The surface this binder covers on its target, an FHA domain-containing protein from unclassified Acidobacteriota, is mostly loops, with a few strand residues and a short helical stretch. The binder is a nanobody, and both chains are numbered sequentially. All structures and outcomes here are computed rather than measured.

Target sequence: MVPSGAEDSTVKATSFGRNLRLPAGKRVSLYVASGPEKGRTHVCKQPLVAIGRGNVDLVLEDPQVSQSHCVVEIMGERILLRDLGSTNGTYVNGRPVREVALEHMSEFRVGDHTIVLLVSPSEAPG

Starting nanobody: QVQLQESGGGLVQAGGSLRLSCAASGGTGGIRSMAWFRQAPGKAREFAAGIDLEDGETDYEDSVKGRFTISRDNAKNTMYLQMNSLKPEDTAVYYCAAIQVEYNPLTGKNPMNYYWGKGTQVTVSS

The predicted pose of the binder on its target:
């Protein structure tokens, strides 16, 4: 009998991952590179950062953005962008994505905003 | 729409125990998972424990595994965190979090929402 869960190695989209943590010695930021709120930087203070028009961690004033649009999940050095069932989609390189890995300088589009993921050294005095 | 209320925090000596509660209210249909995150002074908020409400699977951050137990009251929308063998480094504000999925028949999508409680302080004295 083959166990039904034997091939399921991915974290369910509706579950919190146990490896959610910010990378040691680094700062993760979301920079709004274009759109109505160009120039804003959001420094991620927690390893799960929701983006949207509503009550989320990075609020975008954009009618094309869903209330809870997408999320950035930070698992140490591994960073994922995941669409949360948004109406208009989350785009990387002009293509809609459900889930994609991000790196330093990765760009993604949400409504009329382009956002850049920045990972930089962090020197937090003690 | 969903409101999360934590309780059960307080001051405890090292080696002691506390039990945190998180009550969910409001439009709670479609809550798929819940979790506890914690934020120590001067640090980022991090995942501590999570539970999938569909299949009951639990997950724990390594530093709390074996000491903390997450559970749910099946009769109520209440999640618990039993914290045993507490250490001074467990001192933090503990936040309840939830993921809700609501199918939208007009769009055919399953948008996801994230909710956070206001937090409850746990202080472990040496």
């Amino acid at each position: 009998m083959v166990p039904s869960g034997a091939e399921d190695s991915t974290v369910k989209a509706t579950s919190f991952g146990r490896n959610l943590r910010l990378p040691a010695g680094k700062r993760v930021s979301l920079y709004v590179a274009s759109g109505p709120e160009k120039g804003r930087t959001h420094v991620c203070k927690q390893p799960l950062v929701a983006i949207g028009r509503g009550n989320v961690d990075l609020v975008l004033e954009d009618p094309q953005v869903s209330q809870s649009h997408c999320v950035v999940e930070i698992m140490g050095e591994r960073i994922l962008l995941r669409d949360l069932g948004s109406t208009n989609g989350t785009y990387v390189n002009g293509r809609p994505v459900r889930e994609v890995a991000l790196e330093h300088m990765s760009e993604f589009r949400v409504g009329d905003h382009t956002i850049v993921l920045l990972v930089s050294p962090s020197e937090a005095p003690g | 729409q969903v409101q999360l209320q934590e309780s059960g925090g307080g001051l405890v000596q090292a080696g002691g125990s506390l039990r945190l509660s998180c009550a969910a209210s409001g439009g709670t249909g479609g809550i798929r998972s819940m979790a506890w995150f914690r934020q120590a002074p001067g640090k980022a908020r991090e995942f501590a424990a999570g539970i999938d409400l569909e299949d009951g699977e639990t997950d724990y951050e390594d530093s709390v595994k074996g000491r903390f137990t997450i559970s749910r009251d099946n009769a109520k929308n209440t999640m618990y965190l039993q914290m045993n063998s507490l250490k001074p480094e467990d001192t933090a504000v503990y936040y309840c979090a939830a993921i809700q999925v609501e199918y939208n028949p007009l769009t055919g999508k399953n948008p996801m929402n994230y909710y956070w409680g206001k937090g409850t302080q746990v202080t472990v004295s040496s």

At the outset, the binder's CDR1, CDR3 and framework gather around target Phe16. Its CDR2 reaches target Ser15 and Arg18, while CDR3 also lies along target Leu84. Each trial makes two replacements in the current lead, initially this starting design.

## Trial 1: positions 54 and 111

Are Glu54 to Asp in CDR2 and Pro111 to Lys in CDR3 likely to hurt the interaction? No, they are predicted to help greatly, and this variant becomes the current lead.

Position 54 has no lasting target contact either way, and Lys111, like the proline, only grazes target Leu84 and Gly85. Binder Phe37 trades target Leu20 for Pro47, and binder Tyr114 leaves target Phe16. These contacts do not explain so large a gain.

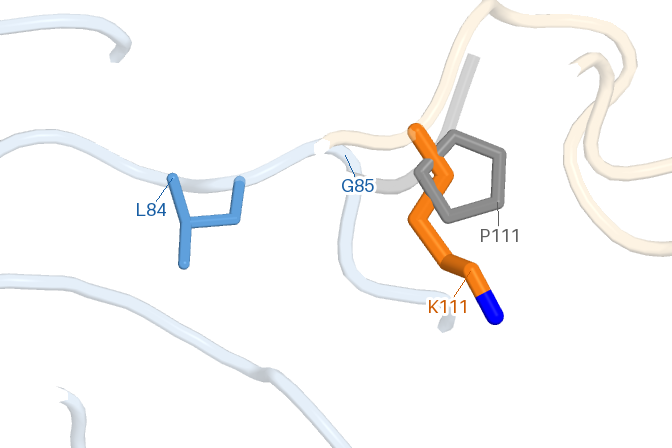
Pro111 to Lys beside target Leu84 and Gly85, with the old side chain gray, the new one orange and target residues blue. Dashes in these pictures mark polar contacts in a single prediction; some don't hold up in repeat predictions, and the text doesn't count them.

## Trial 2: positions 34 and 114

If a variant with Met34 to Leu in CDR1 and Tyr114 to Val in CDR3 were built, would it beat the current lead? Probably not; it is predicted to fall far short.

Either residue at 34 only brushes target Phe16. Tyr114 rests against target Leu48, Val71 and Leu84, whereas valine reaches only Leu48, probably leaving this hydrophobic patch poorly covered.

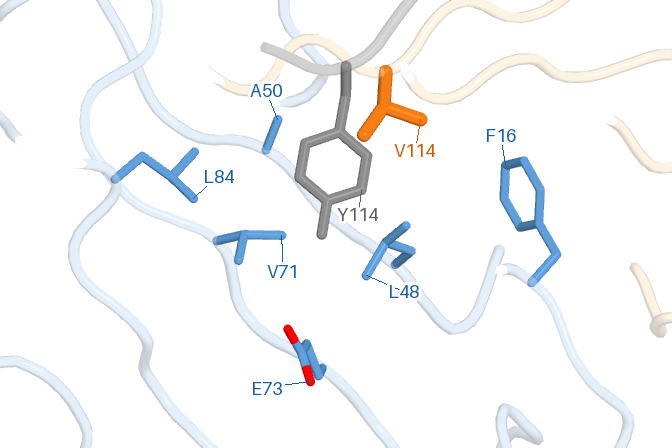
Tyr114 to Val, with target Phe16, Leu48, Val71 and Leu84.

## Trial 3: positions 33 and 59

Do Ser33 to Tyr in CDR1 and Asp59 to His in CDR2 loosen the binder's hold? Yes, the predicted hold is much weaker.

Ser33 hydrogen-bonds to the backbone of target Thr14 and touches Phe16. Asp59 grips target Arg18 through a salt bridge and a backbone hydrogen bond. The variant cannot be placed reliably; crowding by tyrosine or loss of the negative charge could be responsible.

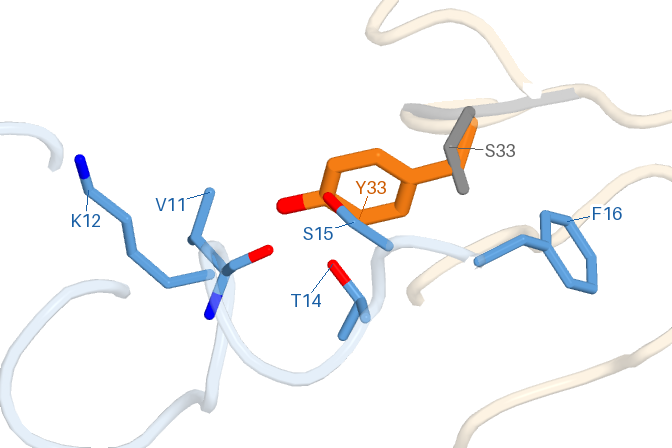
Ser33 to Tyr, overlaid on the earlier design's pose, near target Thr14, Ser15 and Phe16.

## Trial 4: positions 32 and 33

Consider Arg32 to Gln and Ser33 to Asn, both in CDR1. Do they raise, lower or preserve binding? They lower predicted binding.

Position 32 stays peripheral, grazing target Ala13 instead of Thr14. Asn33 still meets target Phe16 but loses the bond to Thr14, suggesting that a polar group alone cannot stand in for serine. Hydrogen bonds to target Ser15 and Ser68 also disappear.

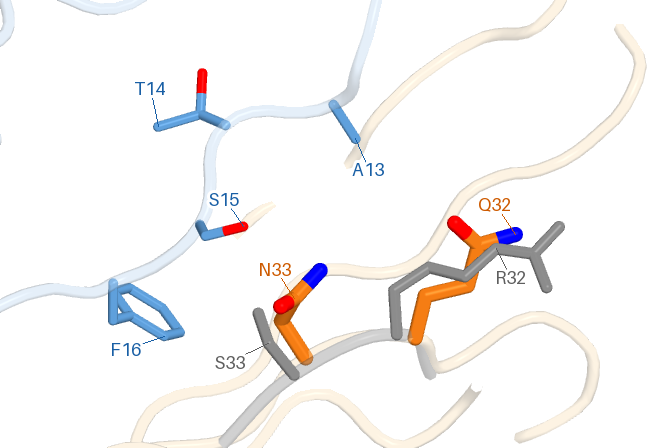
Ser33 to Asn and Arg32 to Gln, beside target Ala13 through Phe16.

## Trial 5: positions 99 and 107

With Ile99 to Thr and Thr107 to Asn in CDR3, is binding increased, decreased or unchanged? It is predicted to be about unchanged, and the current lead stays.

Ile99 lies against target Thr14, Ser15 and Phe16. Threonine keeps only Phe16, but binder Tyr114 picks up Thr14, perhaps compensating. Position 107 still just skims target Thr87. Binder Asp52 loses its hydrogen bond to target Ser15 at no evident cost.

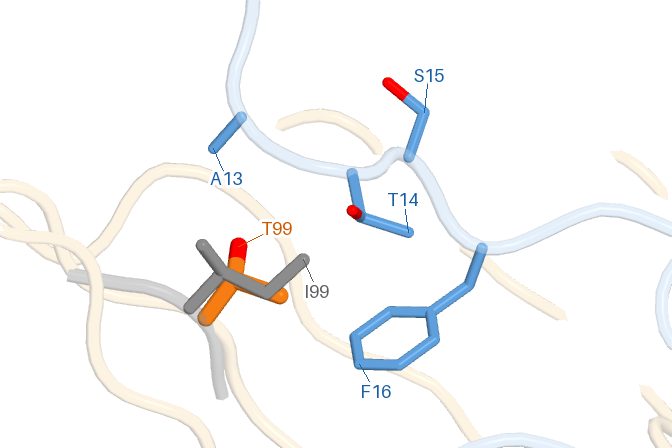
Ile99 to Thr, with target Thr14, Ser15 and Phe16.

## Trial 6: positions 106 and 114

Would Leu106 to Ser and Tyr114 to Met, both in CDR3, harm the interaction? Yes, the predicted harm is large.

No dependable pose emerges. Leu106 has no persistent target contact to lose, so suspicion falls on position 114, where flexible methionine may cover target Leu48, Val71 and Leu84 less well than a flat ring.

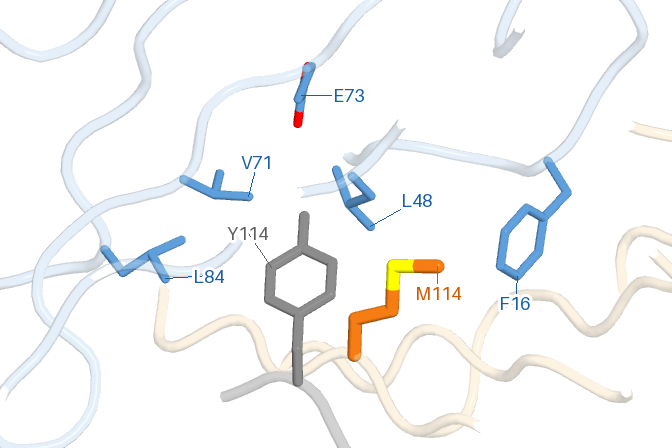
Tyr114 to Met, near target Leu48, Val71 and Leu84.

## Trial 7: positions 33 and 98

Would a design carrying Ser33 to Gly and, in CDR3, Ala98 to Leu outperform the current lead? Probably not; its predicted binding is far poorer.

Its placement on the target is uncertain. Glycine removes the hydroxyl next to target Thr14, while leucine adds bulk where alanine only grazes target Phe16. Either might unsettle the loops around that ring.

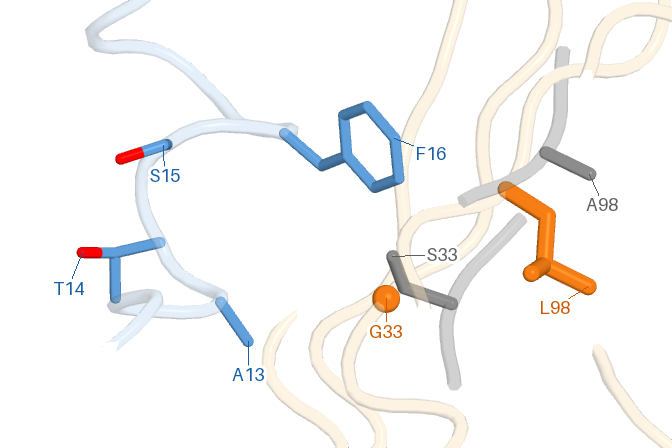
Ser33 to Gly and Ala98 to Leu, near target Thr14 and Phe16.

## Trial 8: positions 59 and 113

Is the hold reduced by Asp59 to Asn and, in CDR3, Asn113 to Glu? Yes, the modelled hold drops sharply.

Asn59 still leans on target Arg18, but without the salt bridge or backbone hydrogen bond. Position 113 remains marginal beside target Ser68. New salt bridges from binder Asp52 and Asp55 to target Lys12 do not rescue the design, which suggests that the charge facing Arg18 matters more.

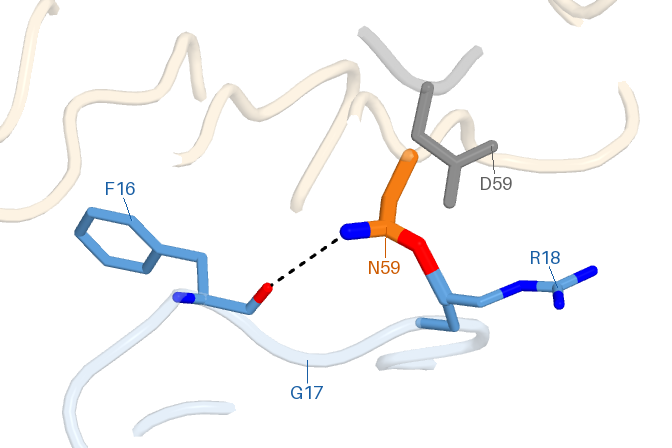
Asp59 to Asn, with target Phe16, Gly17 and Arg18.

## Trial 9: positions 33 and 111

Take Ser33 to Leu and Lys111 to Leu. Does binding rise, fall or hold steady? It is predicted to fall a long way.

Leu33 lies against target Ala13 and Thr14, giving up serine's hydrogen bond and its contact with Phe16. Leu111 only brushes target Gly85. The binder shifts, losing hydrogen bonds to target Ser15 and Arg18, plausibly because leucine does not fit serine's place.

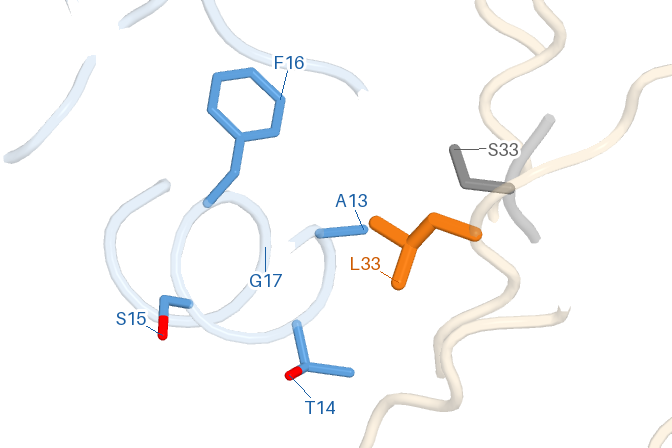
Ser33 to Leu, beside target Ala13, Thr14 and Phe16.

## Trial 10: positions 35 and 52

How should Ala35 to Pro in CDR1 and Asp52 to Ser in CDR2 be classed: as a gain, a loss or neither? They bring a large predicted loss.

Ala35 touches target Phe16 and Asp52 bonds to target Ser15, but the variant has no trustworthy pose. Since that bond seems dispensable in trial 5, proline distorting the backbone beside Phe16 is a reasonable, unproven explanation.

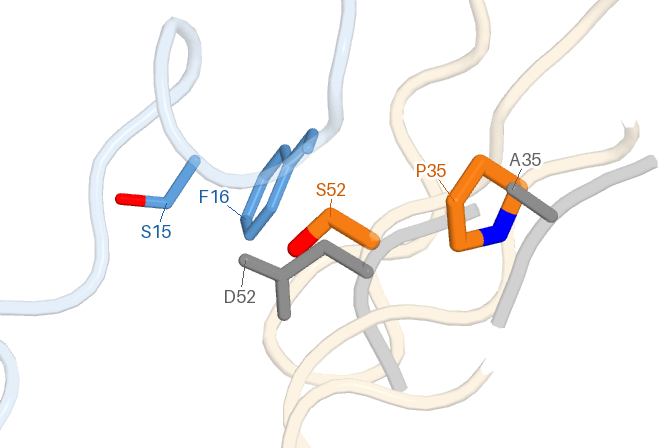
Asp52 to Ser and Ala35 to Pro, with target Ser15 and Phe16.

## Trial 11: positions 111 and 114

Are Lys111 to Val and Tyr114 to Phe likely to damage the interaction? Yes, severely, according to the prediction.

Phe114 keeps target Leu48, Val71 and Leu84 and adds Phe16, while Val111 remains peripheral. Elsewhere, contacts with target Pro47, Gly17 and Ser15 are lost and one with Leu20 returns. The missing hydroxyl or lysine may matter, but the local contacts do not account for the drop.

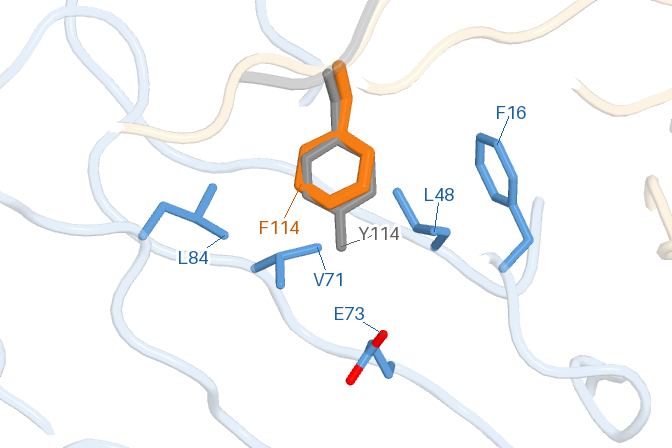
Tyr114 to Phe, among target Phe16, Leu48, Val71 and Leu84.

## Trial 12: positions 52 and 114

If Asp52 to Arg and Tyr114 to Trp were made, would the result beat the current lead? Probably not; it is expected to bind far less well.

No convincing pose is found. Arginine puts a long, positive side chain where aspartate bonds to target Ser15, and tryptophan may be the wrong shape for the patch at target Leu48, Val71 and Leu84.

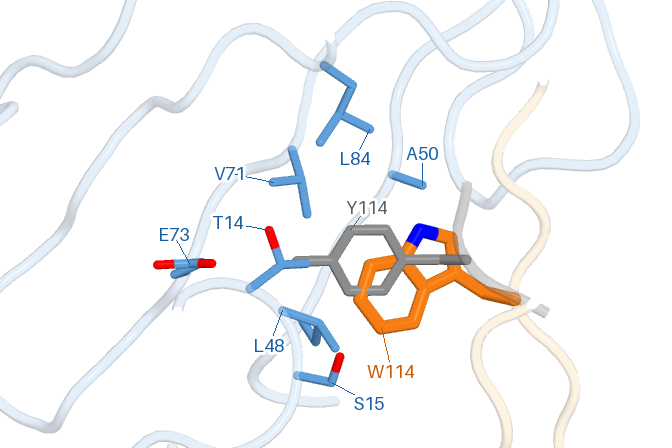
Tyr114 to Trp, with target Leu48, Val71, Glu73 and Leu84.

## Trial 13: positions 33 and 106

Do Ser33 to Arg and Leu106 to Val weaken the hold? Yes, the predicted weakening is large.

Position 106 still makes no regular target contact. Arg33 bonds to the backbone of target Phe16 instead of Thr14, while hydrogen bonds to target Ser15 and Arg18 vanish, as does binder Ile99's contact with Thr14. Arginine's length probably disturbs its neighbors.

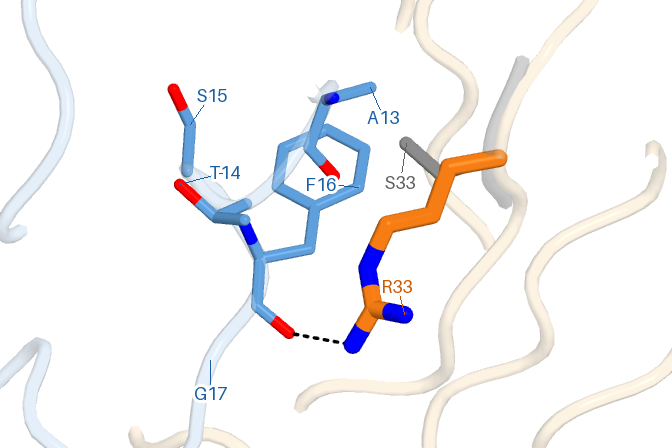
Ser33 to Arg, beside target Thr14, Ser15 and Phe16.

## Trial 14: positions 32 and 99

Consider Arg32 to Lys and Ile99 to His. Do they raise, lower or preserve binding? They raise predicted binding, and the variant becomes the current lead.

Lys32 gives up arginine's faint touch on target Thr14. His99 retains isoleucine's contacts with Thr14 and Phe16, though not Ser15, and adds a hydrogen bond to the Thr14 backbone. A ring that both packs and bonds may suit this exposed backbone. Binder Tyr114 regains target Phe16, while binder Asp52 lets go of Ser15.

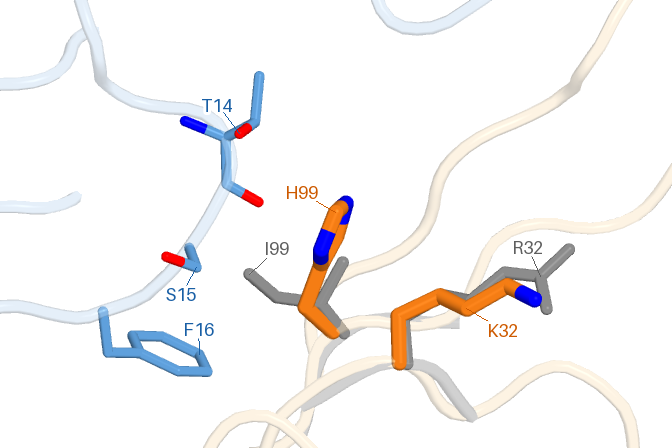
Ile99 to His and Arg32 to Lys, with target Thr14, Ser15 and Phe16.

## Trial 15: positions 33 and 114

Is binding increased, decreased or unchanged by Ser33 to Gly and Tyr114 to Arg? It is greatly decreased in the prediction.

In the current lead, both residues touch target Phe16, and Tyr114 also covers its hydrophobic patch and hydrogen-bonds to target Glu73. The variant has no reliable pose, perhaps because glycine offers no side chain and arginine brings charge onto a greasy surface.

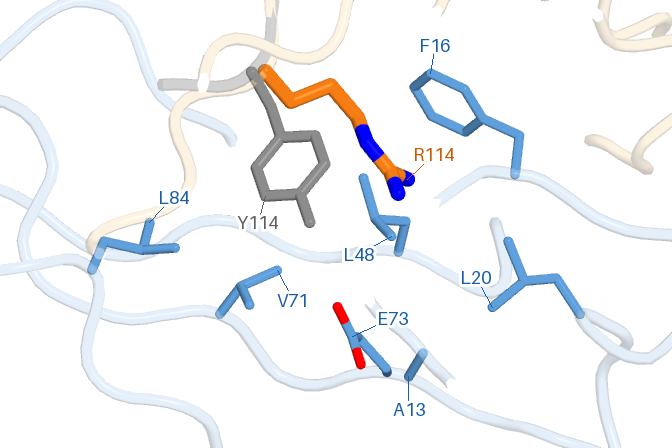
Tyr114 to Arg, overlaid on the earlier design's pose, near target Phe16, Leu48, Val71, Glu73 and Leu84.

## Trial 16: positions 110 and 112

Are Asn110 to Lys and Met112 to Glu, both in CDR3, likely to hurt the interaction? No, they are predicted to help, giving a new current lead.

Position 110 still only skims target Leu84 and Gly85. Glu112 keeps methionine's backbone bonds to target Ser68 and Leu84, still lies against Leu84, and adds a salt bridge to target Arg82, a likely source of the gain. Binder Tyr114 also bonds to Arg82, although binder Lys111 loses target Ser68 and Gly85.

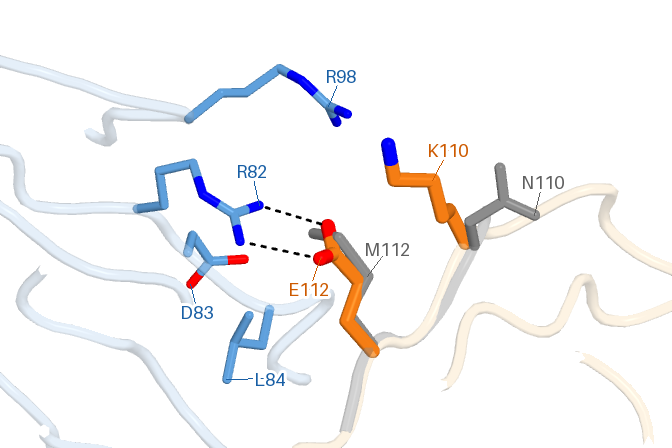
Met112 to Glu and Asn110 to Lys, with target Arg82, Asp83 and Leu84.

## What the target favors

The best design carries the replacements from trials 1, 14 and 16. It has a confidently modelled interface and is predicted to bind far better than the start.

Final nanobody: QVQLQESGGGLVQAGGSLRLSCAASGGTGGIKSMAWFRQAPGKAREFAAGIDLDDGETDYEDSVKGRFTISRDNAKNTMYLQMNSLKPEDTAVYYCAAHQVEYNPLTGKKKENYYWGKGTQVTVSS

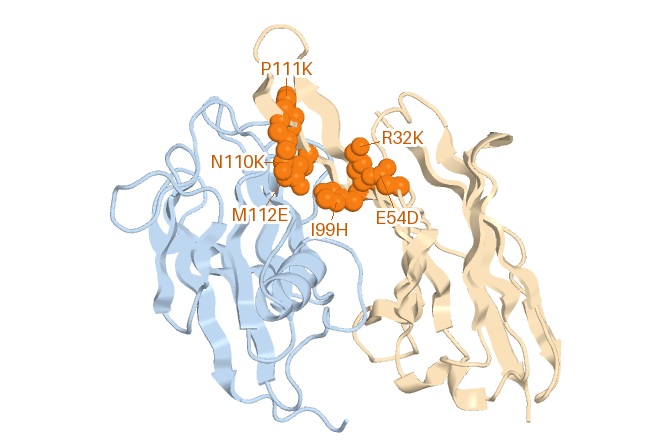
The final complex, with the target pale blue, the binder pale orange and side chains that differ from the start as orange spheres.

Because replacements come in pairs, individual contributions remain inferences. The predictions favor enclosing target Phe16 with small residues at binder positions 33, 35 and 97 and rings at 37, 47, 99 and 114. Tyr114 appears especially well suited, covering target Leu48, Val71 and Leu84 while bonding to Glu73 and Arg82. They also favor acidic partners for the target's arginines, binder Asp59 for Arg18 and binder Glu112 for Arg82, alongside backbone pairing with target Lys45 and Leu84.

The predictions argue against replacing binder Ser33, Asp59 or Tyr114, since every variant that does so fares worse. Proline at 35 and extra bulk at 98 are also suspect, whereas the hydrogen bond to target Ser15 appears expendable.